Q: The target is a thioredoxin-like fold domain-containing protein from a Dehalococcoidia bacterium, and the binder is an antibody Fv.

Target sequence: MAQRELYLYVVDGCETCQRARARLESCKTIAARGTLVVRSLSEPSTKRPAALVGVPSVMLEGEIIAMGTPDCCAVGALLAAMDRE

Starting design: VH: EVQLQESGPSLVKPSQTLSLTCSVTGDSIRSGLWSWIRKFPGNKLEYMGYIFRSGNALYHPSLKSRISITRDTSKNQHYLQLSSVTTEDTATYYCANFLESYWGEGTLVTVSA VL: DIVLTQSPATLSVTPGDSVSLSCRASQSIDNQLHWYQQKSHESPRLLIKYAKTRESGIPSRFSGSGSGTDFTLSINSVETEDFGMYFCQQNDSWPFTFGGGTKLEIK

Folding the sequences together gives this model.
């Protein structure tokens, strides 16, 4: 079972980041196919990906696939399509 | 330096499909979101949709039944198709990188009988 | 959809005046608000991102402020090249939306 890692990049005190996290954590289509990993740029140990242009951002395999408050259905559909390969 | 250029017909008849190409030159855009935005007469802007490198796209809900955004990474191009156009689709069409640090020059498309 | 309301619709000024342009969101968008300038026959240019951060190459007379629902673009001592349209844009929630614009014109 390939468990894909979705990275949600955030900063402390970001309301949109909190909404994005809550949306993704509640998304059953994502939970069925992947693991959400929240990374805070406010923590010194977090390395910023070169592709990152703002927060909140969702990254999969080095690509930004959503920004702002994500569309759970669109993210889930992408994961489902990658699993069919 | 990244440059974006729209191309396609400037006149489209009602009920036809509008098809535009965005050509990206300079550096390759491997991250970020490739977008289509249009500006109507009267200066109203609409964010039509965007596409990821992966081919996943997100469309404005009002356009979802008639819009398609696709890409060809080997040509470094992405495409807009808007079907069943009416005169209300007359606008200047722009391609842009997400956060719009790079915008194309824009292309005016007139929908007229 | 999140509605962004810009005011005033038109602002007539003399070069050297300092001005403030307003953008109000129909719900909180935190700092997910960006400002664009569009001069006649040109493509939009990003001025300010994330409410307050000036884009590289943008003159220091441009500044942004606000968070939540109320946002302001300030131009300290307007120059002749500043006349044109100004739009705010949000990327808090899809669909991303633009304000109706403020036209900055010479008095």
């Amino acid at each position: 079972m390939a468990q894909r890692e979705l990275y949600l990049y955030v900063v402390d005190g970001c309301e949109t980041c909190q909404r994005a996290r809550a949306r993704l954590e509640s998304c059953k289509t994502i939970a069925a196919r992947g693991t959400l990993v929240v990374r805070s740029l406010s923590e010194p140990s977090t390395k910023r990906p070169a592709a990152l242009v703002g927060v909140p951002s969702v990254m999969l395999e080095g690509e930004i696939i959503a920004m702002g408050t994500p569309d759970c259905c669109a993210v889930g559909a992408l994961l489902a399509a990658m699993d069919r390969e | 330096e990244v440059q974006l250029q729209e191309s396609g017909p400037s006149l489209v008849k009602p009920s036809q499909t509008l098809s535009l190409t965005c050509s990206v030159t300079g550096d390759s855009i491997r991250s970020g979101l490739w977008s289509w935005i249009r500006k109507f007469p009267g200066n109203k802007l609409e964010y039509m949709g965007y596409i990821f490198r992966s081919g996943n796209a997100l469309y404005h809900p009002s356009l979802k039944s008639r819009i398609s955004i696709t890409r060809d990474t080997s040509k470094n191009q992405h495409y807009l198709q808007l079907s069943s156009v009416t005169t209300e689709d007359t606008a200047t069409y722009y391609c842009a990188n997400f956060l719009e640090s790079y915008w194309g020059e824009g292309t005016l498309v007139t929908v007229s009988a | 959809d999140i509605v962004l309301t810009q005011s005033p619709a038109t602002l007539s000024v003399t070069p050297g005046d300092s001005v403030s342009l307003s953008c109000r969101a129909s719900q909180s968008i935190d700092n997910q608000l960006h400002w664009y300038q569009q001069k006649s026959h040109e493509s939009p240019r990003l001025l300010i991102k994330y409410a307050k951060t000036r884009e590289s190459g943008i003159p220091s007379r441009f500044s942004g402020s606000g968070s939540g629902t109320d946002f302001t673009l300030s131009i300290n001592s307007v120059e002749t090249e500043d006349f044109g349209m100004y739009f705010c844009q949000q990327n808090d929630s899809w669909p991303f939306t633009f304000g109706g614009g403020t036209k900055l014109e010479i008095k």

How does the binder sit?

A: All structures and outcomes here are computed, not measured. Numbering is sequential along each chain; H: marks heavy-chain residues, L: light-chain residues, and target residues have no prefix. CDR-H2 lies against strand residues Glu63 and Ile65 and helical Leu78, while CDR-H3 touches Met67. The light chain meets a helix at Glu15, Thr16 and Arg19, and loops at Gly54, Val55 and Thr69.

Q: The first step replaces H:phenylalanine 98 with glycine, L:isoleucine 29 with valine and L:aspartate 30 with tyrosine. Which is predicted to bind more tightly, the variant or the parent sequence, meaning the best so far?

A: The parent sequence. H:Phe98 packs against Met67, L:Ile29 grazes Thr16 and Arg19, and L:Asp30 hydrogen-bonds to Glu15's backbone. Glycine gives up the ring and tyrosine the carboxylate, but the variant has no reliable pose, and blame cannot be assigned.

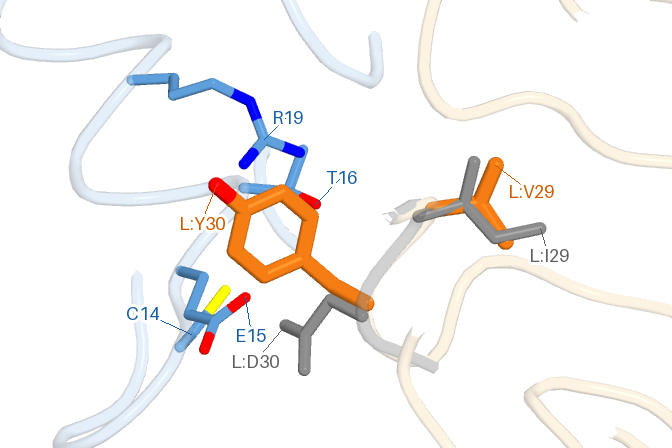
L:Tyr30 and L:Val29 are overlaid on the parent pose near Glu15, Thr16 and Arg19, with old side chains gray, new ones orange and target residues blue. Only one of the repeated predictions is pictured each time, with dashes for its possible hydrogen bonds; a bond that most other predictions lack is treated as absent in the text.

Q: Is L:aspartate 92 to histidine a predicted improvement?

A: No, a step backward. In CDR-L3, L:Asp92 forms a salt bridge with Arg19 and hydrogen bonds with Thr16 and Thr69. The new pose is uncertain, but histidine lacks the negative charge that presumably suits Arg19.

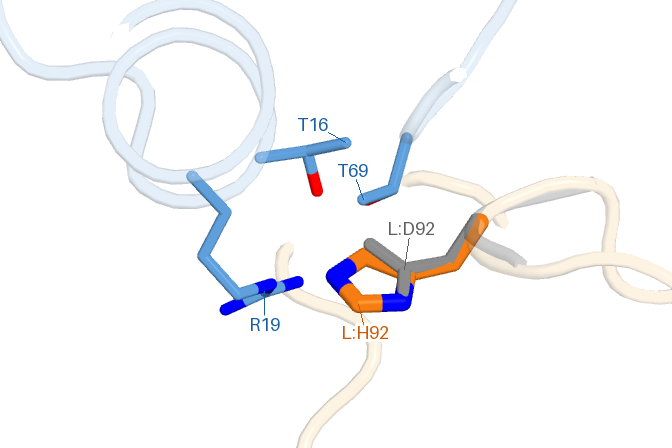
L:Aspartate 92 to histidine is overlaid on the parent pose beside Thr16, Arg19 and Thr69.

Q: How would binding shift with L:tyrosine 50 to threonine?

A: It is predicted to weaken. This CDR-L2 ring rests on Gly54, where the lack of a side chain exposes the backbone. Threonine may be too short to cover it, though no dependable pose confirms that.

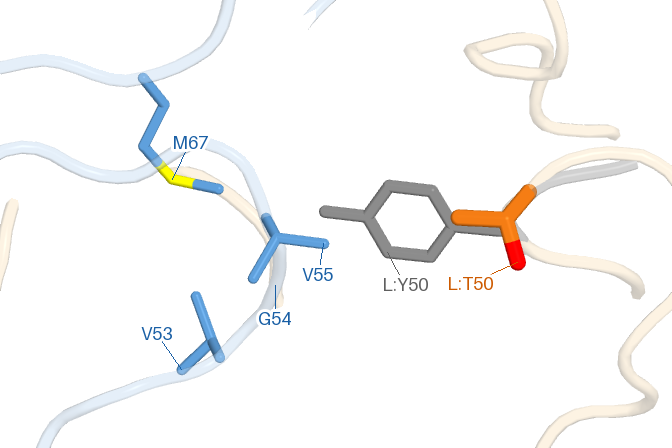
L:Tyrosine 50 to threonine is overlaid on the parent pose near Val53, Gly54 and Val55.

Q: What is expected of L:aspartate 92 to leucine?

A: Likely impaired binding. Its placement is unresolved, but leucine can neither pair with Arg19 nor offer Thr16 a side-chain hydrogen bond.

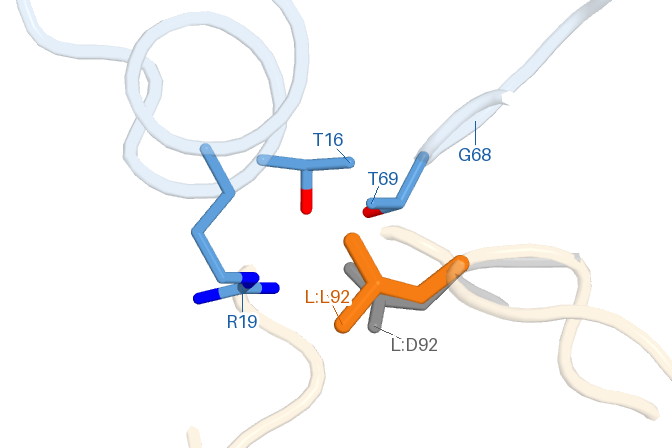
L:Aspartate 92 to leucine is overlaid on the parent pose beside Thr16, Arg19 and Thr69.

Q: Do H:serine 54 to arginine, L:glutamine 32 to asparagine and L:asparagine 91 to phenylalanine together enhance predicted affinity?

A: No, they diminish it. H:Ser54 has a backbone hydrogen bond with Glu63, L:Gln32 touches Thr16 and bonds to Val55's backbone, and L:Asn91 skims Met67 and Gly68. The shorter asparagine might miss Val55, but three replacements and no trustworthy pose leave the cause open.

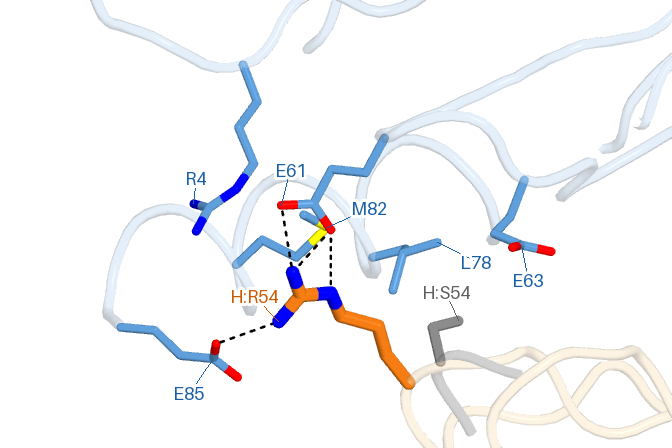
H:Serine 54 to arginine appears with Arg4, Glu61, Glu63 and Met82.

Q: Does L:asparagine 91 to serine give the target a stronger predicted partner?

A: Yes, a stronger one, and it becomes the parent sequence. Both residues only brush Met67 and Gly68, while H:Leu33 gains packing against Ile64. The benefit may be indirect, through how the binder settles.

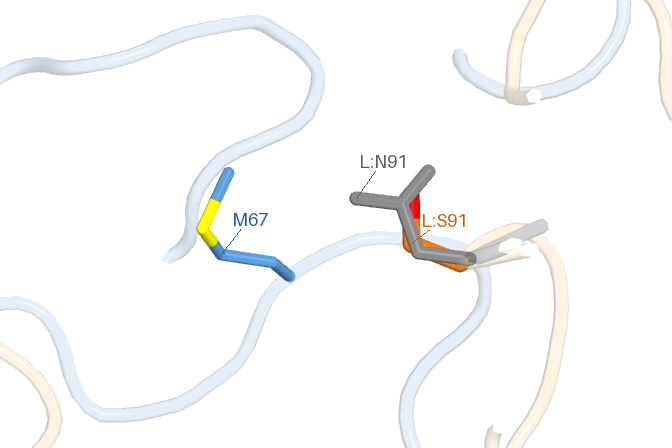
L:Asparagine 91 to serine appears beside Met67.

Q: Take L:serine 28 to lysine, L:tyrosine 50 to glutamine and L:aspartate 92 to threonine. Which is modelled to bind more tightly, variant or parent?

A: The parent sequence, by far. The step alters the hydrogen-bond partner of Glu15, the ring on Gly54 and the acid facing Arg19. These losses may add up, but the new contacts cannot be established.

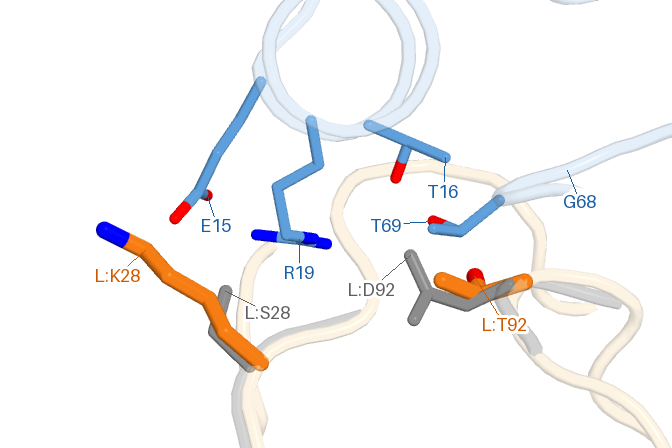
L:Thr92 and L:Lys28 are overlaid on the parent pose near Glu15, Thr16, Arg19 and Thr69.

Q: Are H:asparagine 56 to phenylalanine, L:aspartate 92 to glutamate and L:serine 93 to glutamate jointly a predicted improvement?

A: Yes, a large one, and all three carry forward. H:Asn56 touches only Leu78, whereas phenylalanine covers Leu78, Ala81 and Met82, a nonpolar helix face suited to a ring. L:Glu92 keeps the salt bridge and hydrogen bonds and adds packing on Thr16. L:Glu93 only grazes Thr69, as serine does, and now Arg23. The credit cannot be divided, and the gain comes despite H:Glu100 leaving Val53 and L:Ser28 losing its bond to Glu15.

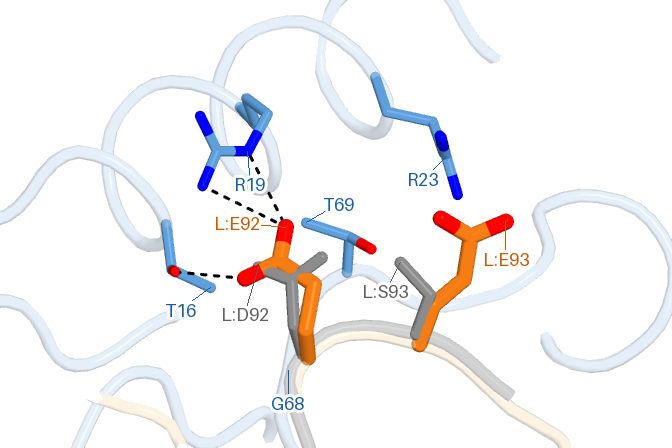
L:Aspartate 92 and L:serine 93, each changed to glutamate, appear with Thr16, Arg19, Arg23 and Thr69.

Q: How would binding shift with H:tyrosine 50 to phenylalanine, H:phenylalanine 56 to valine and L:tyrosine 50 to phenylalanine?

A: It is predicted to weaken sharply. H:Tyr50 hydrogen-bonds to Ile65's backbone, presumably through the hydroxyl that phenylalanine lacks. Valine offers the Leu78 patch less surface, while L:Phe50 retains a ring that could cover Gly54. No pose is credible enough to show what matters most.

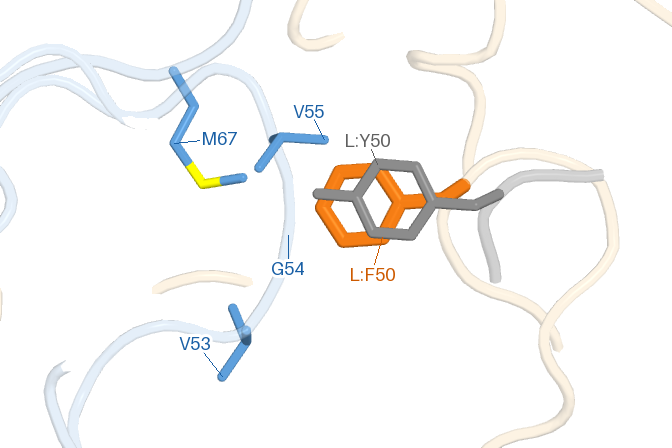
L:Tyrosine 50 to phenylalanine appears near Val53, Gly54 and Val55.

Q: What is the expected outcome of L:glutamate 92 to leucine?

A: Greatly impaired binding. The backbone bonds with Thr69 survive, but the contacts with Thr16 and Arg19 vanish. L:Asp30 picks up both partners while losing Glu15, apparently a poor substitute for an acid at L:92.

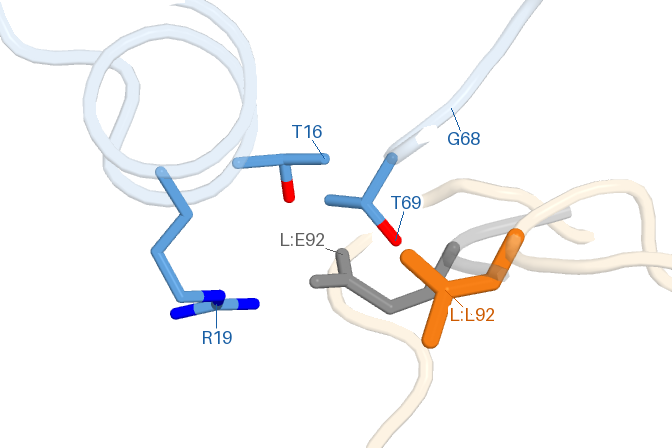
L:Glutamate 92 to leucine appears with Thr16, Arg19, Gly68 and Thr69.

Q: Does H:serine 54 to arginine, on its own, enhance predicted affinity?

A: Yes, and it joins the parent sequence. Neither residue holds a steady target contact in this background, so the contacts do not explain the gain. Its earlier appearance in a losing trio shows how little a group says about one member.

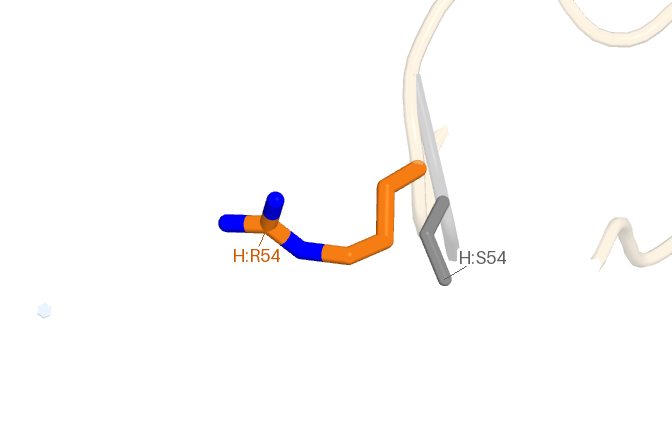
H:Serine 54 to arginine is shown, with no target residue near enough to draw.

Q: Do H:leucine 33 to phenylalanine, H:leucine 58 to isoleucine and L:glutamine 32 to lysine make a stronger predicted partner?

A: No, a far weaker one. In CDR-H1, H:Phe33 keeps Ile64 and Ile65 but trades Met67 for Ala66. H:Ile58, like leucine, has only glancing contact. L:Lys32 still touches Thr16 but loses the bond to Val55's backbone. CDR-H2 also adjusts, gaining contacts with Glu63 and passing the Glu61 salt bridge from H:Arg53 to H:Arg54. The Val55 and Met67 losses are plausible causes, neither isolated.

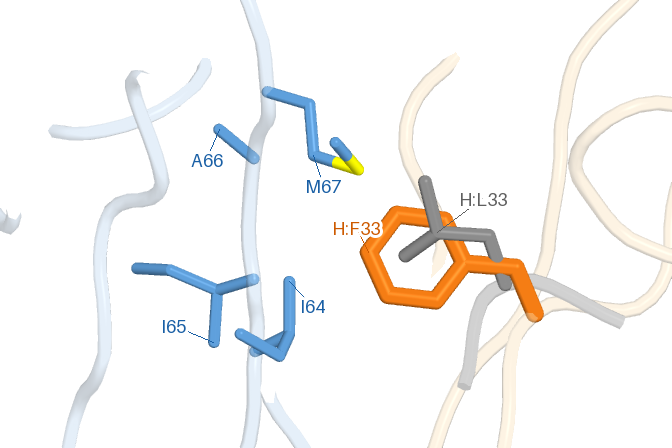
H:Leucine 33 to phenylalanine appears with Ile64, Ile65, Ala66 and Met67.

Q: With L:serine 91 to glycine, which is predicted to bind more tightly, variant or parent?

A: Neither; they look equivalent, so serine stays. Contact with Met67 and Gly68 remains marginal, and H:Phe98 loses packing on Val53. The serine hydroxyl seems dispensable.

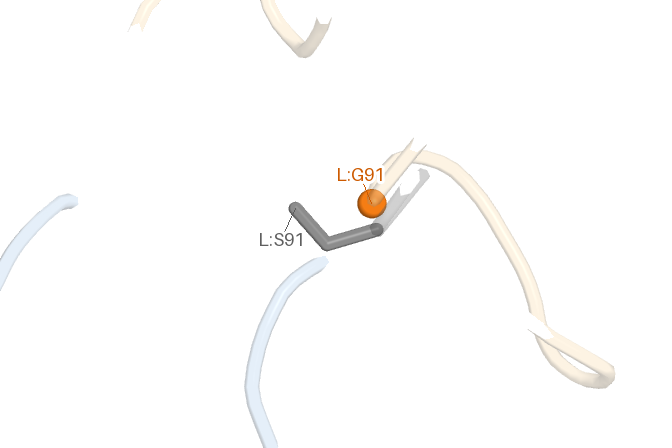
L:Serine 91 to glycine is shown, with no target residue in drawing range.

Q: Is L:serine 91 to isoleucine a predicted improvement?

A: No, roughly equal, and serine stays. Isoleucine also just skims Met67 and Gly68, while H:Leu33 slips off Met67. Smallness alone therefore seems not to explain serine's advantage over asparagine.

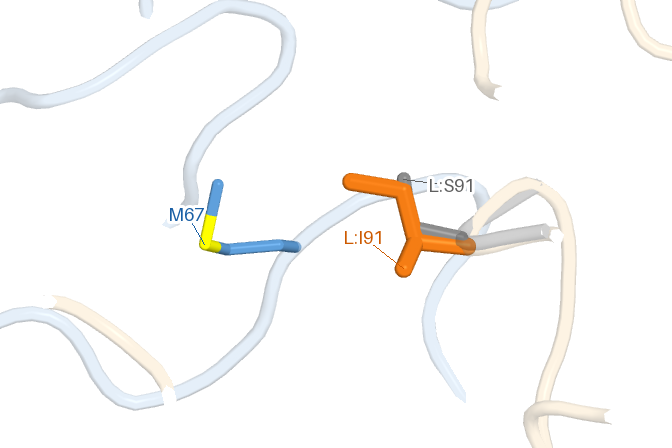
L:Serine 91 to isoleucine appears beside Met67.

Q: How would binding shift with L:serine 91 to arginine?

A: It is expected to weaken. Arginine gains no firm contact, and both H:Leu33 on Met67 and H:Phe98 on Val53 are lost. H:Arg54 reaches Met82 and pairs with Glu85, but nears the like-charged Arg4. A long, charged residue at L:91 may unsettle the neighboring packing.

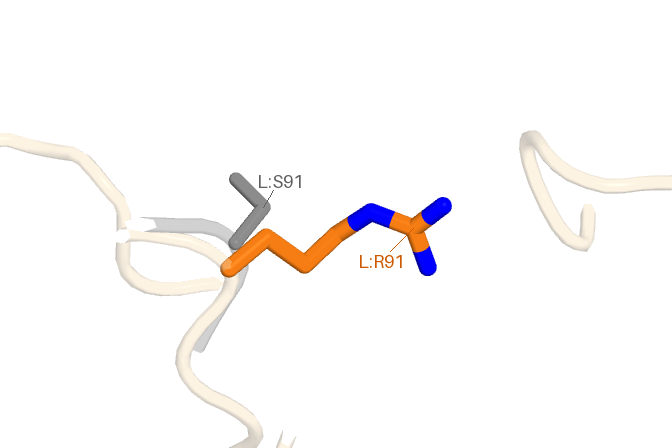
L:Serine 91 to arginine is shown without any nearby target residue.

Q: What is expected of H:serine 31 to threonine, H:arginine 53 to leucine and H:serine 101 to glycine?

A: Likely improved binding, and all three are kept. H:Thr31 packs on Glu63, which serine only grazes. H:Leu53 gives up salt bridges with Glu61 and Glu63 but packs against both, plus Leu60, Ile65 and Met82. H:Arg54 takes over the Glu61 bridge and touches Met82, though it lies near Arg4, and H:Leu33 leaves Met67. Neither residue at H:101 has a lasting contact. Covering nonpolar surface while retaining a salt bridge may explain the gain, but no replacement is isolated.

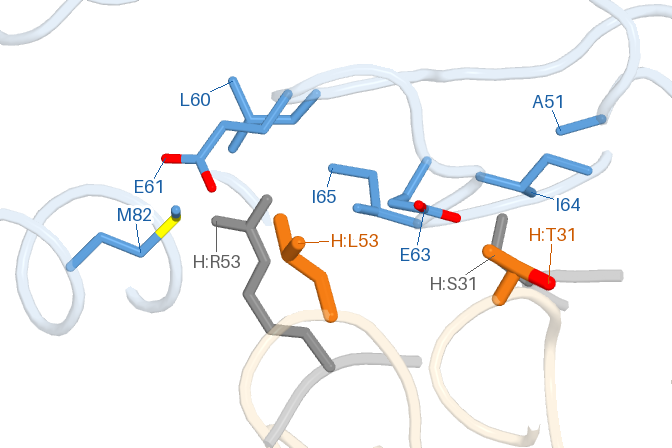
H:Arginine 53 to leucine and H:serine 31 to threonine appear with Leu60, Glu61, Glu63, Ile65 and Met82.

Q: Which design comes out best overall?

A: This last one, predicted to bind far better than the start, with a confidently modelled interface.

Final design: VH: EVQLQESGPSLVKPSQTLSLTCSVTGDSIRTGLWSWIRKFPGNKLEYMGYIFLRGFALYHPSLKSRISITRDTSKNQHYLQLSSVTTEDTATYYCANFLEGYWGEGTLVTVSA VL: DIVLTQSPATLSVTPGDSVSLSCRASQSIDNQLHWYQQKSHESPRLLIKYAKTRESGIPSRFSGSGSGTDFTLSINSVETEDFGMYFCQQSEEWPFTFGGGTKLEIK

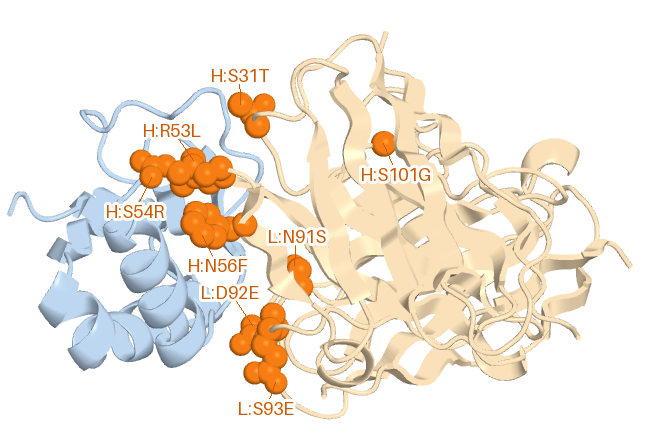
The whole final complex shows the target in pale blue, the binder in pale orange and side chains differing from the start as orange spheres.

Q: What does this target want from a binder?

A: The predictions favor an acid at L:92, facing Thr16 and Arg19, and a ring at L:50 over Gly54; single replacements support both. They also favor nonpolar side chains across Leu60, Ile65, Leu78, Ala81 and Met82, supplied by H:Phe52, H:Leu53 and H:Phe56, although the latter two arrive in groups. Arginine at H:54 is favored and ends up paired with Glu61.

On less direct evidence, they favor keeping H:Leu33 against Ile64 and Ile65, H:Phe98 against Val53 and Met67, and the hydrogen bonds from H:Tyr50, L:Asp30 and L:Gln32 to the target's backbone. Serine, glycine and isoleucine all suit L:91. The predictions disfavor arginine there, threonine at L:50, and leucine or histidine in place of the acid at L:92.